Designing a minibinder against the methyltransferase RsmD

The target, the 16S rRNA (guanine(966)-N(2))-methyltransferase RsmD: MRIIAGRWRSRPLETPEGAETRPTADRARETLFSMLTSRLGSFEGLTVLDLFAGSGALALEALSRGGQQAFLAERAPAARKAIEANIRKLDANARLIANDATALPPAKTPADLIFLDPPYGEGHWAPALASAQAMGWIAPHSWISLETARDEVVEPEGFTLETTRPVGKAALHLLRPTA

The starting binder, a 70-residue minibinder: SKKKREKKIKQLEIVIKGGIDYFIEKYEGGDFSKKELREFIEIFSNFLEEQIKKFGKKIVIDTLKKVLKQ

Predicted structure:
């Protein structure tokens, strides 16, 4: 797994012990960032929240493309270890702020971009999104990126589904707070 | 529908538990400044107030009691 673009382009990332790297994961990440670039224009200055961070790949990609800072939640010890190694290796302005995405600290600055890439399963992302909103992480201008299984229903209260794009067995969704 | 409302109440329980868990962990860790406490109380009380408007006082209070007994 490697950073796709920006100041860390082609830098390898540590992956969690026991995790597999799939070709579709690289394609999904490339597709997602193409979609985000189209809507944001630039990543410069963005605050990022990554609520199921894994190796930190999504947050670190956003920072590589010009993002200012990233806050990560990840509960698995192997994934947390990989995140810390990747942050240290890149000297990234990023930090782990929680184990449990439903037990977030209050935001000091709302996130401009929120990633939710949970393990596939019923409803894991919805309480995390609700917690992020409750604790001040989501602003009216925020973009929410959610990855789910292809057949999963995405109807979070207070958010408008702007687009859905299938990639293999997954679906990538972009959401905005409902005005 | 009753199922959709029950799911929303279950989600409310999870978020309330998450906030309380954050508070307890921060307090037990000794890293809870007066400013951080004030910020948490403000955000969490605003959240609860919004849920009272949405679900009513009884549901929110019952949910708080349920979480605190766990």
């Amino acid at each position: 797994m490697r950073i796709i673009a920006g100041r860390w382009r082609s830098r390898p990332l540590e992956t969690p012990e026991g995790a597999e790297t799939r070709p579709t994961a690289d394609r999904a990440r490339e597709t997602l960032f193409s979609m985000l670039t189209s809507r944001l224009g630039s990543f410069e200055g963005l605050t990022v929240l990554d609520l199921f961070a894994g190796s930190g790949a999504l947050a670190l990609e956003a920072l590589s493309r010009g993002g200012q800072q990233a806050f990560l939640a990840e509960r698995a010890p192997a994934a947390r270890k990989a995140i810390e190694a990747n942050i240290r290796k890149l000297d990234a302005n990023a930090r782990l702020i929680a184990n449990d995405a439903t037990a977030l600290p209050p935001a000091k600055t709302p996130a401009d971009l929120i990633f939710l890439d949970p393990p596939y399963g019923e409803g894991h992302w919805a309480p995390a999104l609700a917690s992020a909103q409750a604790m001040g992480w989501i602003a009216p201008h925020s973009w929410i990126s959610l990855e789910t299984a292809r057949d999963e229903v995405v109807e979070p209260e207070g958010f408008t589904l702007e687009t859905t794009r299938p990639v293999g067995k997954a679906a990538l969704h972009l959401l905005r707070p409902t005005a | 529908s009753k199922k959709k409302r029950e799911k929303k109440i279950k989600q409310l329980e999870i978020v309330i538990k998450g906030g309380i868990d954050y508070f307890i962990e921060k307090y037990e860790g000794g890293d809870f400044s007066k400013k951080e406490l004030r910020e948490f109380i403000e955000i969490f009380s605003n959240f609860l107030e919004e849920q009272i408007k949405k679900f009513g006082k009884k549901i929110v209070i019952d949910t708080l009691k349920k979480v605190l007994k766990q």

The site on RsmD comprised a loop from T102 to K108, a helical face bearing A126, P127, A130, S131, A134 and M135, and the loop residues G136, E155 and E157. From the binder's first helix, Q11, I14 and V15 met the helical face, while Y22 lay along the loop. From its second helix, F40 and I43 rested against target P106 and M135, and F47 against A134. Binder K8 and K54 formed salt bridges with target E157.

Nothing was assayed, and every structure and binding effect here was computed. Each step edited the parent sequence, meaning the best design up to that point.

Step 1. With N46K, predicted engagement of the target intensified. Neither asparagine nor lysine at this second-helix position touched RsmD steadily, so the contacts did not explain the gain. Lysine generally suits a helix better than asparagine, which may have helped. The edit was carried forward.

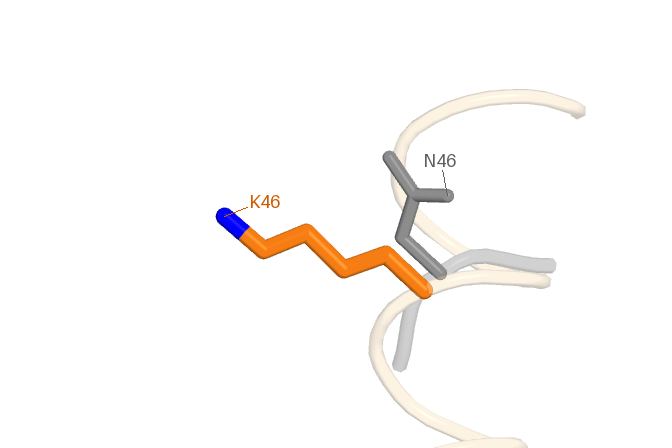
N46K, with the old side chain gray and the new one orange; target residues, blue in the close-ups, are too distant to be drawn here. Here and below, any dashes link polar atoms that lie close in one sampled model; some don't hold up in repeat predictions, and the text doesn't count them.

Step 2. When K8R was put into the first helix, predicted affinity rose. Lysine had formed a salt bridge with target E157, and arginine kept the bridge while also lying against that residue. Its broad, flat guanidinium group probably offered the glutamate more surface. R8 joined the parent sequence.

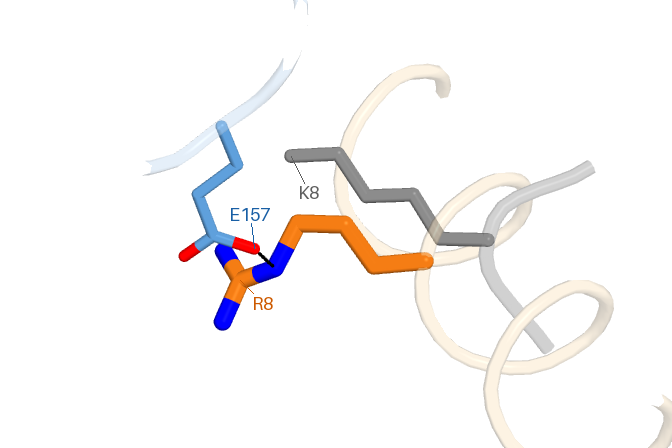
K8R beside target E157.

Step 3. The affinity predicted for F40Y, I43Q and F47S together trailed far behind that of the parent sequence, and the variant could not be placed reliably on the target. The original second-helix residues had covered target P106, M135 and A134. Making all three more polar plausibly spoiled a hydrophobic patch, though no single edit could be blamed. The set was discarded.

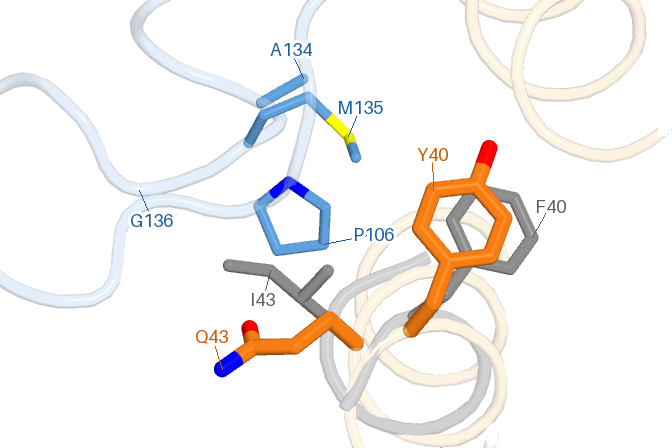
I43Q and F40Y overlaid on the earlier pose, with target P106, A134, M135 and G136.

Step 4. Grafting G18I, E39F and F47M onto the parent sequence loosened its modelled grip. G18 had only grazed target T102 and A103, whereas I18 met A130, S131 and A134. F39 turned a faint touch on the loop into packing with P106, A107 and K108, and M47 still met A134. However, the binder shifted: its Q11 left P127 and A130 for E157, and its R8 stopped lying against E157. The added bulk may have displaced a better fit. None of the edits was kept.

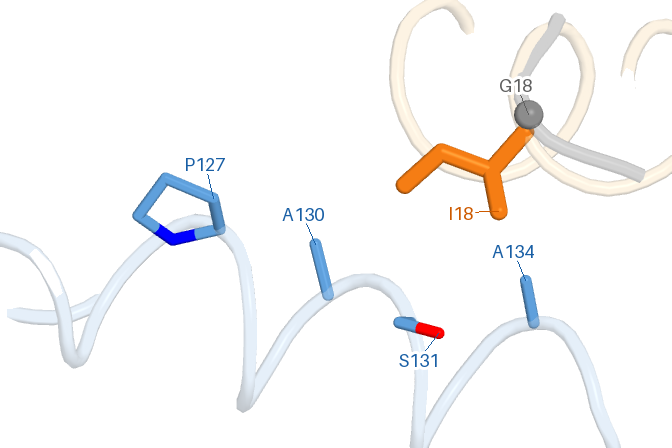
G18I, with the old binder overlaid on the new pose, near target P127, A130, S131 and A134.

Step 5. With I43K, computed engagement waned sharply. Like isoleucine, lysine lay against target P106 and M135, and it also reached G136 and hydrogen-bonded to the backbone of A107. Elsewhere, binder E39 gained contact with P106 and K54 with E157, but Y22 lost L104 and F40 lost P106. In this setting, the loss of aromatic packing may have outweighed the gains. The parent sequence stayed as it was.

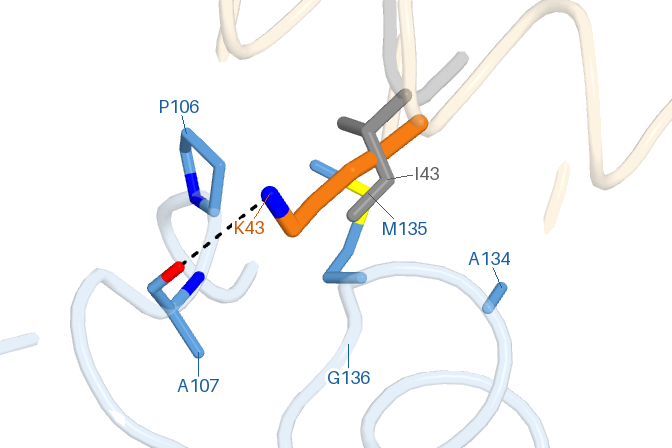
I43K among target P106, A107, A134, M135 and G136.

Step 6. When R8K, K35E and I43L went in together, predicted affinity fell. K8 retained only the salt bridge to target E157, undoing step 2. Position 35 had no steady target contact either way, and L43 met P106 and M135 as isoleucine had. Binder V15 gained P127 and E39 gained P106, while Y22 lost L104. Giving up arginine probably contributed, although the other edits may have too. All were dropped.

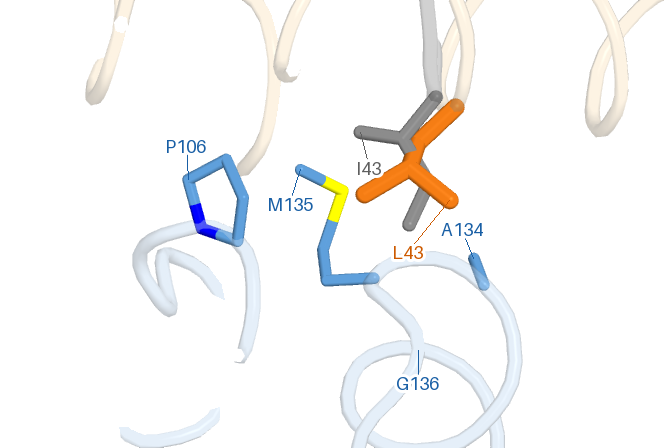
I43L with target P106, A134, M135 and G136.

Step 7. E25K, F44Y and F47G gave an expected affinity far below that of the parent sequence, with no dependable binding arrangement. E25 had made no steady target contact, F44 had brushed M135, and F47 had covered A134. Glycine removed that ring and tends to destabilize helices, making F47G a reasonable but unproven suspect. The edits were rejected.

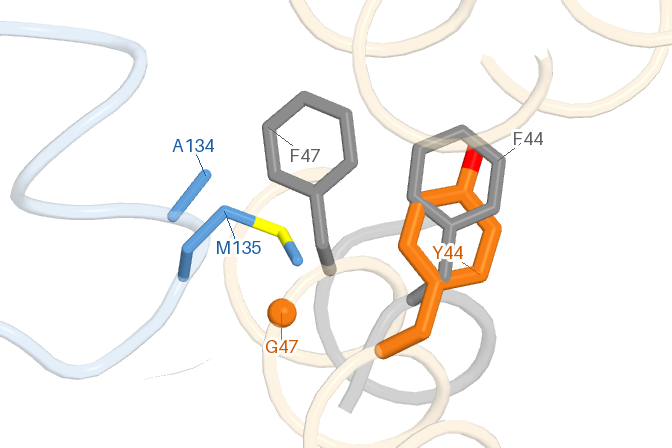
F47G and F44Y near target A134 and M135.

Step 8. Adding R8W, V15F and I43A greatly weakened the predicted grip and left the binder's position uncertain. Tryptophan could not replace the charge that had paired with target E157. Phenylalanine was much bulkier than the valine that had fitted against A130 and S131, and alanine offered little to cover P106 and M135. Any of these could have mattered, and none was retained.

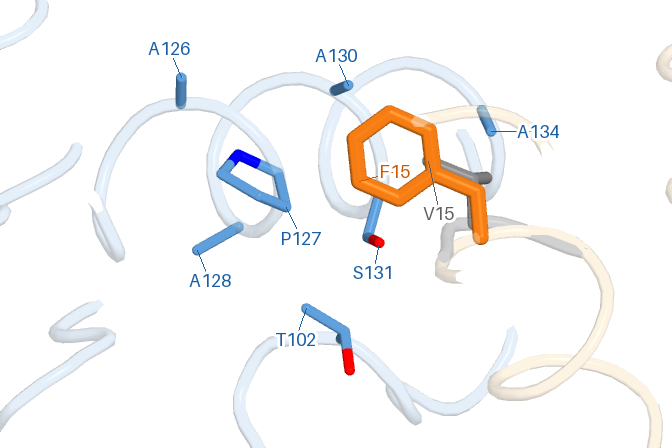
V15F overlaid on the earlier pose, with target residues including P127, A130 and S131.

Step 9. With G19Q, modelled engagement dropped steeply, and no trustworthy complex emerged. This first-helix glycine had only just reached target T102. Such light contact can mislead: having no side chain, glycine may have been what allowed the helix to approach the loop closely. G19 stayed.

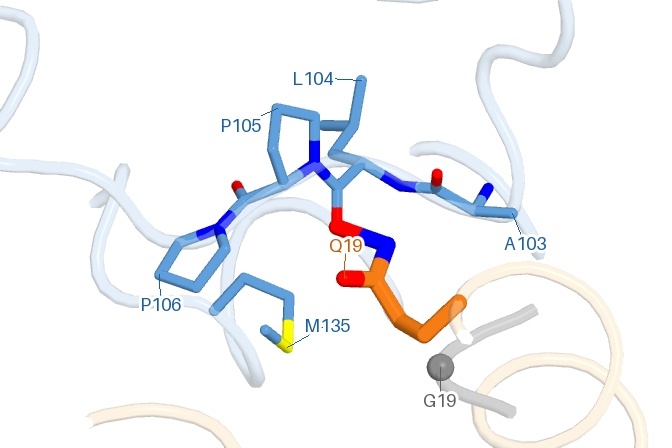
G19Q near target A103, L104, P105, P106 and M135.

Step 10. When F40Y was introduced alone, predicted affinity fell a long way. Phenylalanine had contacted both target P106 and M135, but tyrosine held only P106, and binder Y22 lost A103 and L104. The added hydroxyl seemed hard to accommodate in this nonpolar spot. This edit by itself could have accounted for much of the loss in step 3, and it was discarded.

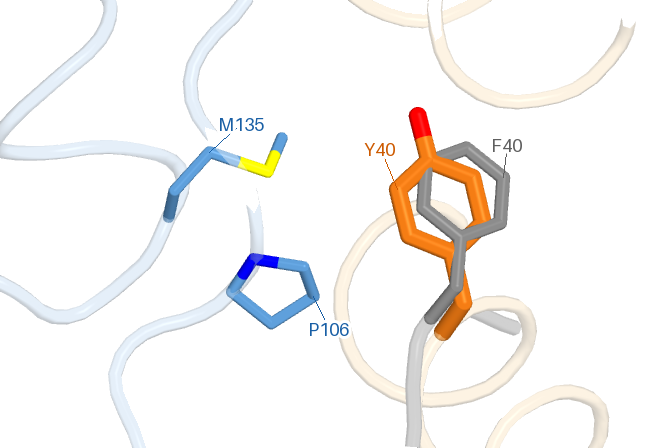
F40Y with target P106 and M135.

Step 11. The affinity computed for E39M roughly equalled that of the parent sequence. Glutamate had skimmed target P106 and K108 from the second helix. Methionine settled against K108, while binder Y22 lost A103. The changes may have offset each other, and E39 was left in place.

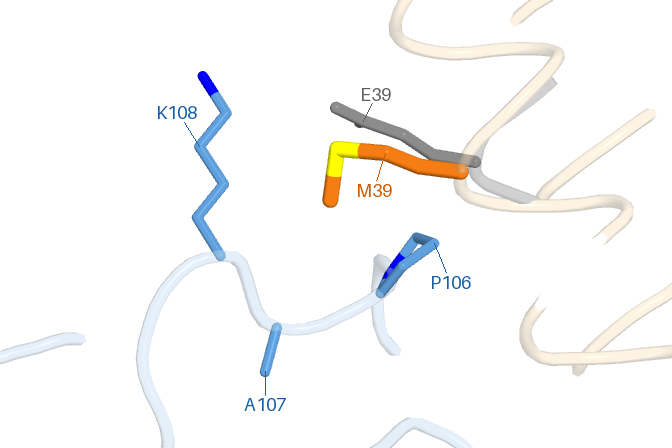
E39M beside target P106, A107 and K108.

Step 12. Grafting G19R onto the parent sequence severely loosened its predicted grip. The binder adopted a different pose. Where glycine had grazed target T102, arginine now hydrogen-bonded to T47, lay against P110 and formed a salt bridge with D112. Together with step 9, this suggested that the original pose had no room for a long side chain here. The edit was not adopted.

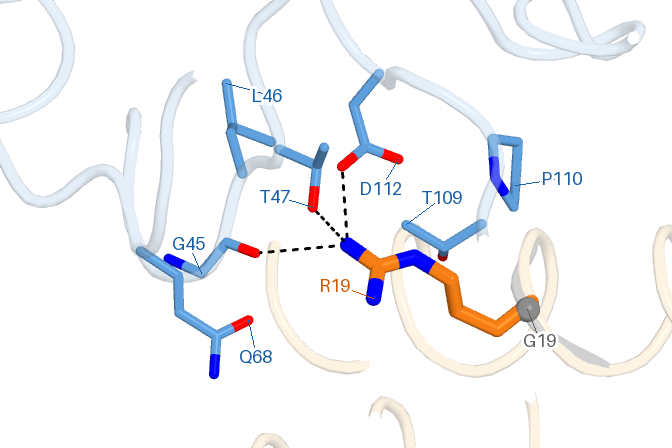
G19R, with the old binder overlaid on the new pose, among target residues including T47, P110 and D112.

Step 13. With Y22D, expected engagement waned drastically, and the binder had no reliable placement. The tyrosine had stretched along target A103, L104, P105 and P106. Aromatic rings pack well against prolines, and a short, charged aspartate presumably could not cover this nonpolar stretch. Y22 was retained.

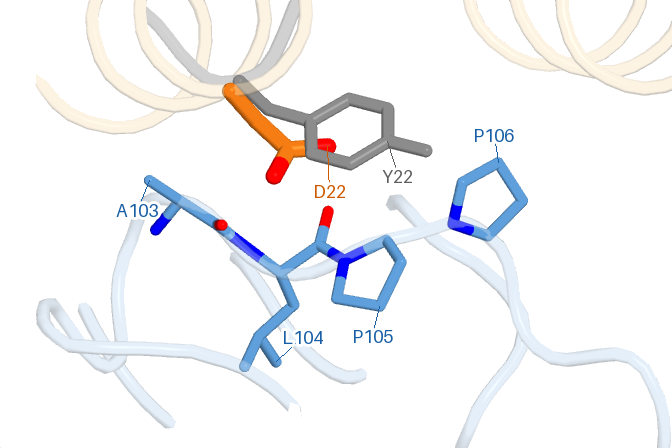
Y22D overlaid on the earlier pose, with target A103, L104, P105 and P106.

Step 14. When F47R was put in, predicted affinity plunged, and the model could not settle on a complex. Phenylalanine had rested on target A134, whose methyl group offers nothing to pair with a charge. The large nonpolar ring appeared important, consistent with the mixed variants that had removed it. The parent sequence kept F47.

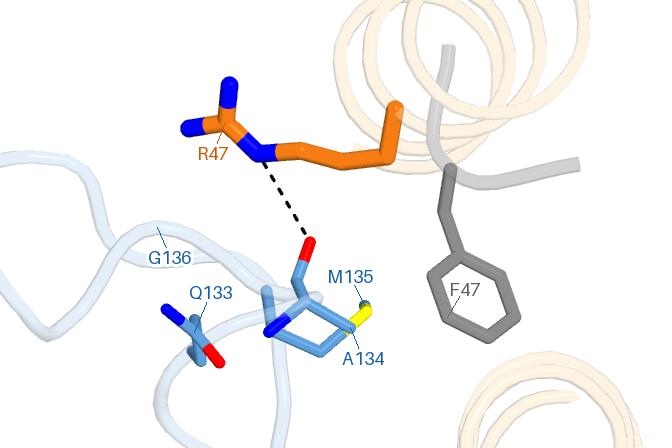
F47R near target Q133, A134, M135 and G136.

Step 15. The affinity predicted for Q11I, L37K and I43K together exceeded that of the parent sequence. Q11 had touched target P127 and A130, whereas I11 met only P127, a suitably nonpolar partner. Position 37 had no steady target contact before or after. K43 again added G136 and the A107 backbone hydrogen bond to the P106 and M135 contacts, and binder E39 gained P106. Unlike in step 5, Y22 and F40 lost nothing. Q11I, L37K or both evidently changed how well the lysine was tolerated, though the contacts did not show how. All three were carried forward.

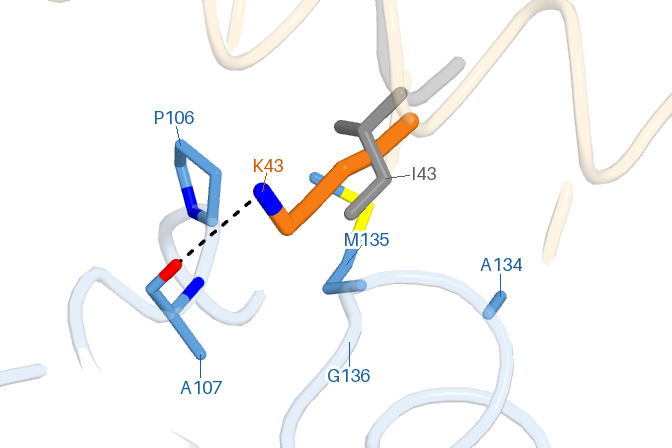
I43K in the combined variant, with target P106, A107, A134, M135 and G136.

Step 16. Grafting V15L, K43D and F47I onto the new parent sequence greatly loosened its modelled grip, leaving no credible pose. Leucine enlarged the side chain facing target A130 and S131. Aspartate lacked lysine's long carbon chain for P106 and M135 and its hydrogen-bond donor for A107, and isoleucine replaced the ring over A134. Their effects could not be separated, and all were rejected.

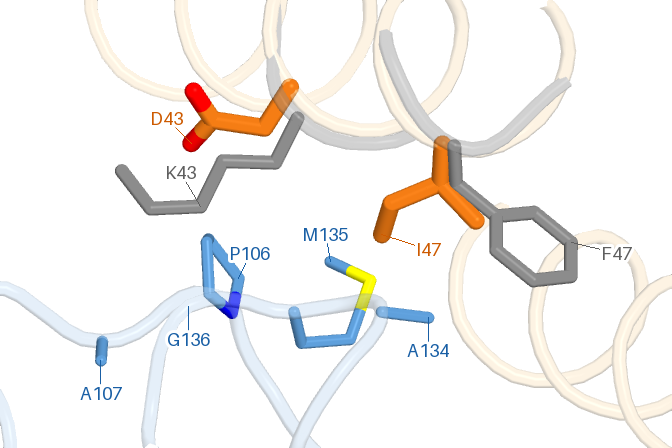
K43D and F47I overlaid on the earlier pose, with target P106, A107, A134, M135 and G136.

The best design came from step 15 and carried K8R, Q11I, L37K, I43K and N46K. It was predicted to bind far better than the starting binder, with a confidently modelled interface.

Its sequence: SKKKREKRIKILEIVIKGGIDYFIEKYEGGDFSKKEKREFIEKFSKFLEEQIKKFGKKIVIDTLKKVLKQ

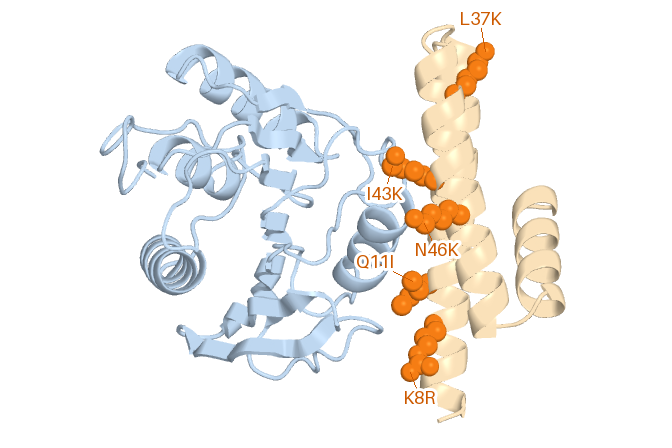
The final complex, with the target pale blue, the binder pale orange and side chains that differ from the start shown as orange spheres.

Overall, the predictions favored aromatic cover of the target's nonpolar surface: binder Y22 along A103 to P106, F40 against P106 and M135, and F47 over A134. They also favored glycine at binder position 19 and arginine at position 8, paired with target E157. In the best design, binder K4 bridged to E155, and the aliphatic I11, I14 and V15 lined the surface around T102, P127, A130 and S131, although their individual contributions were not isolated. Position 43 suited a side chain with enough hydrocarbon to cover P106 and M135, with lysine favored only alongside Q11I and L37K. K46 helped without steady contact.

The predictions argued against long side chains at binder position 19, aspartate at 22, an added hydroxyl at 40 and arginine at 47. Extra bulk at 15 or 18 and short side chains at 43 also fared poorly, though only in combinations. New contacts were no guarantee of better predicted binding, particularly when the binder moved or Y22 lost part of its hold on the loop.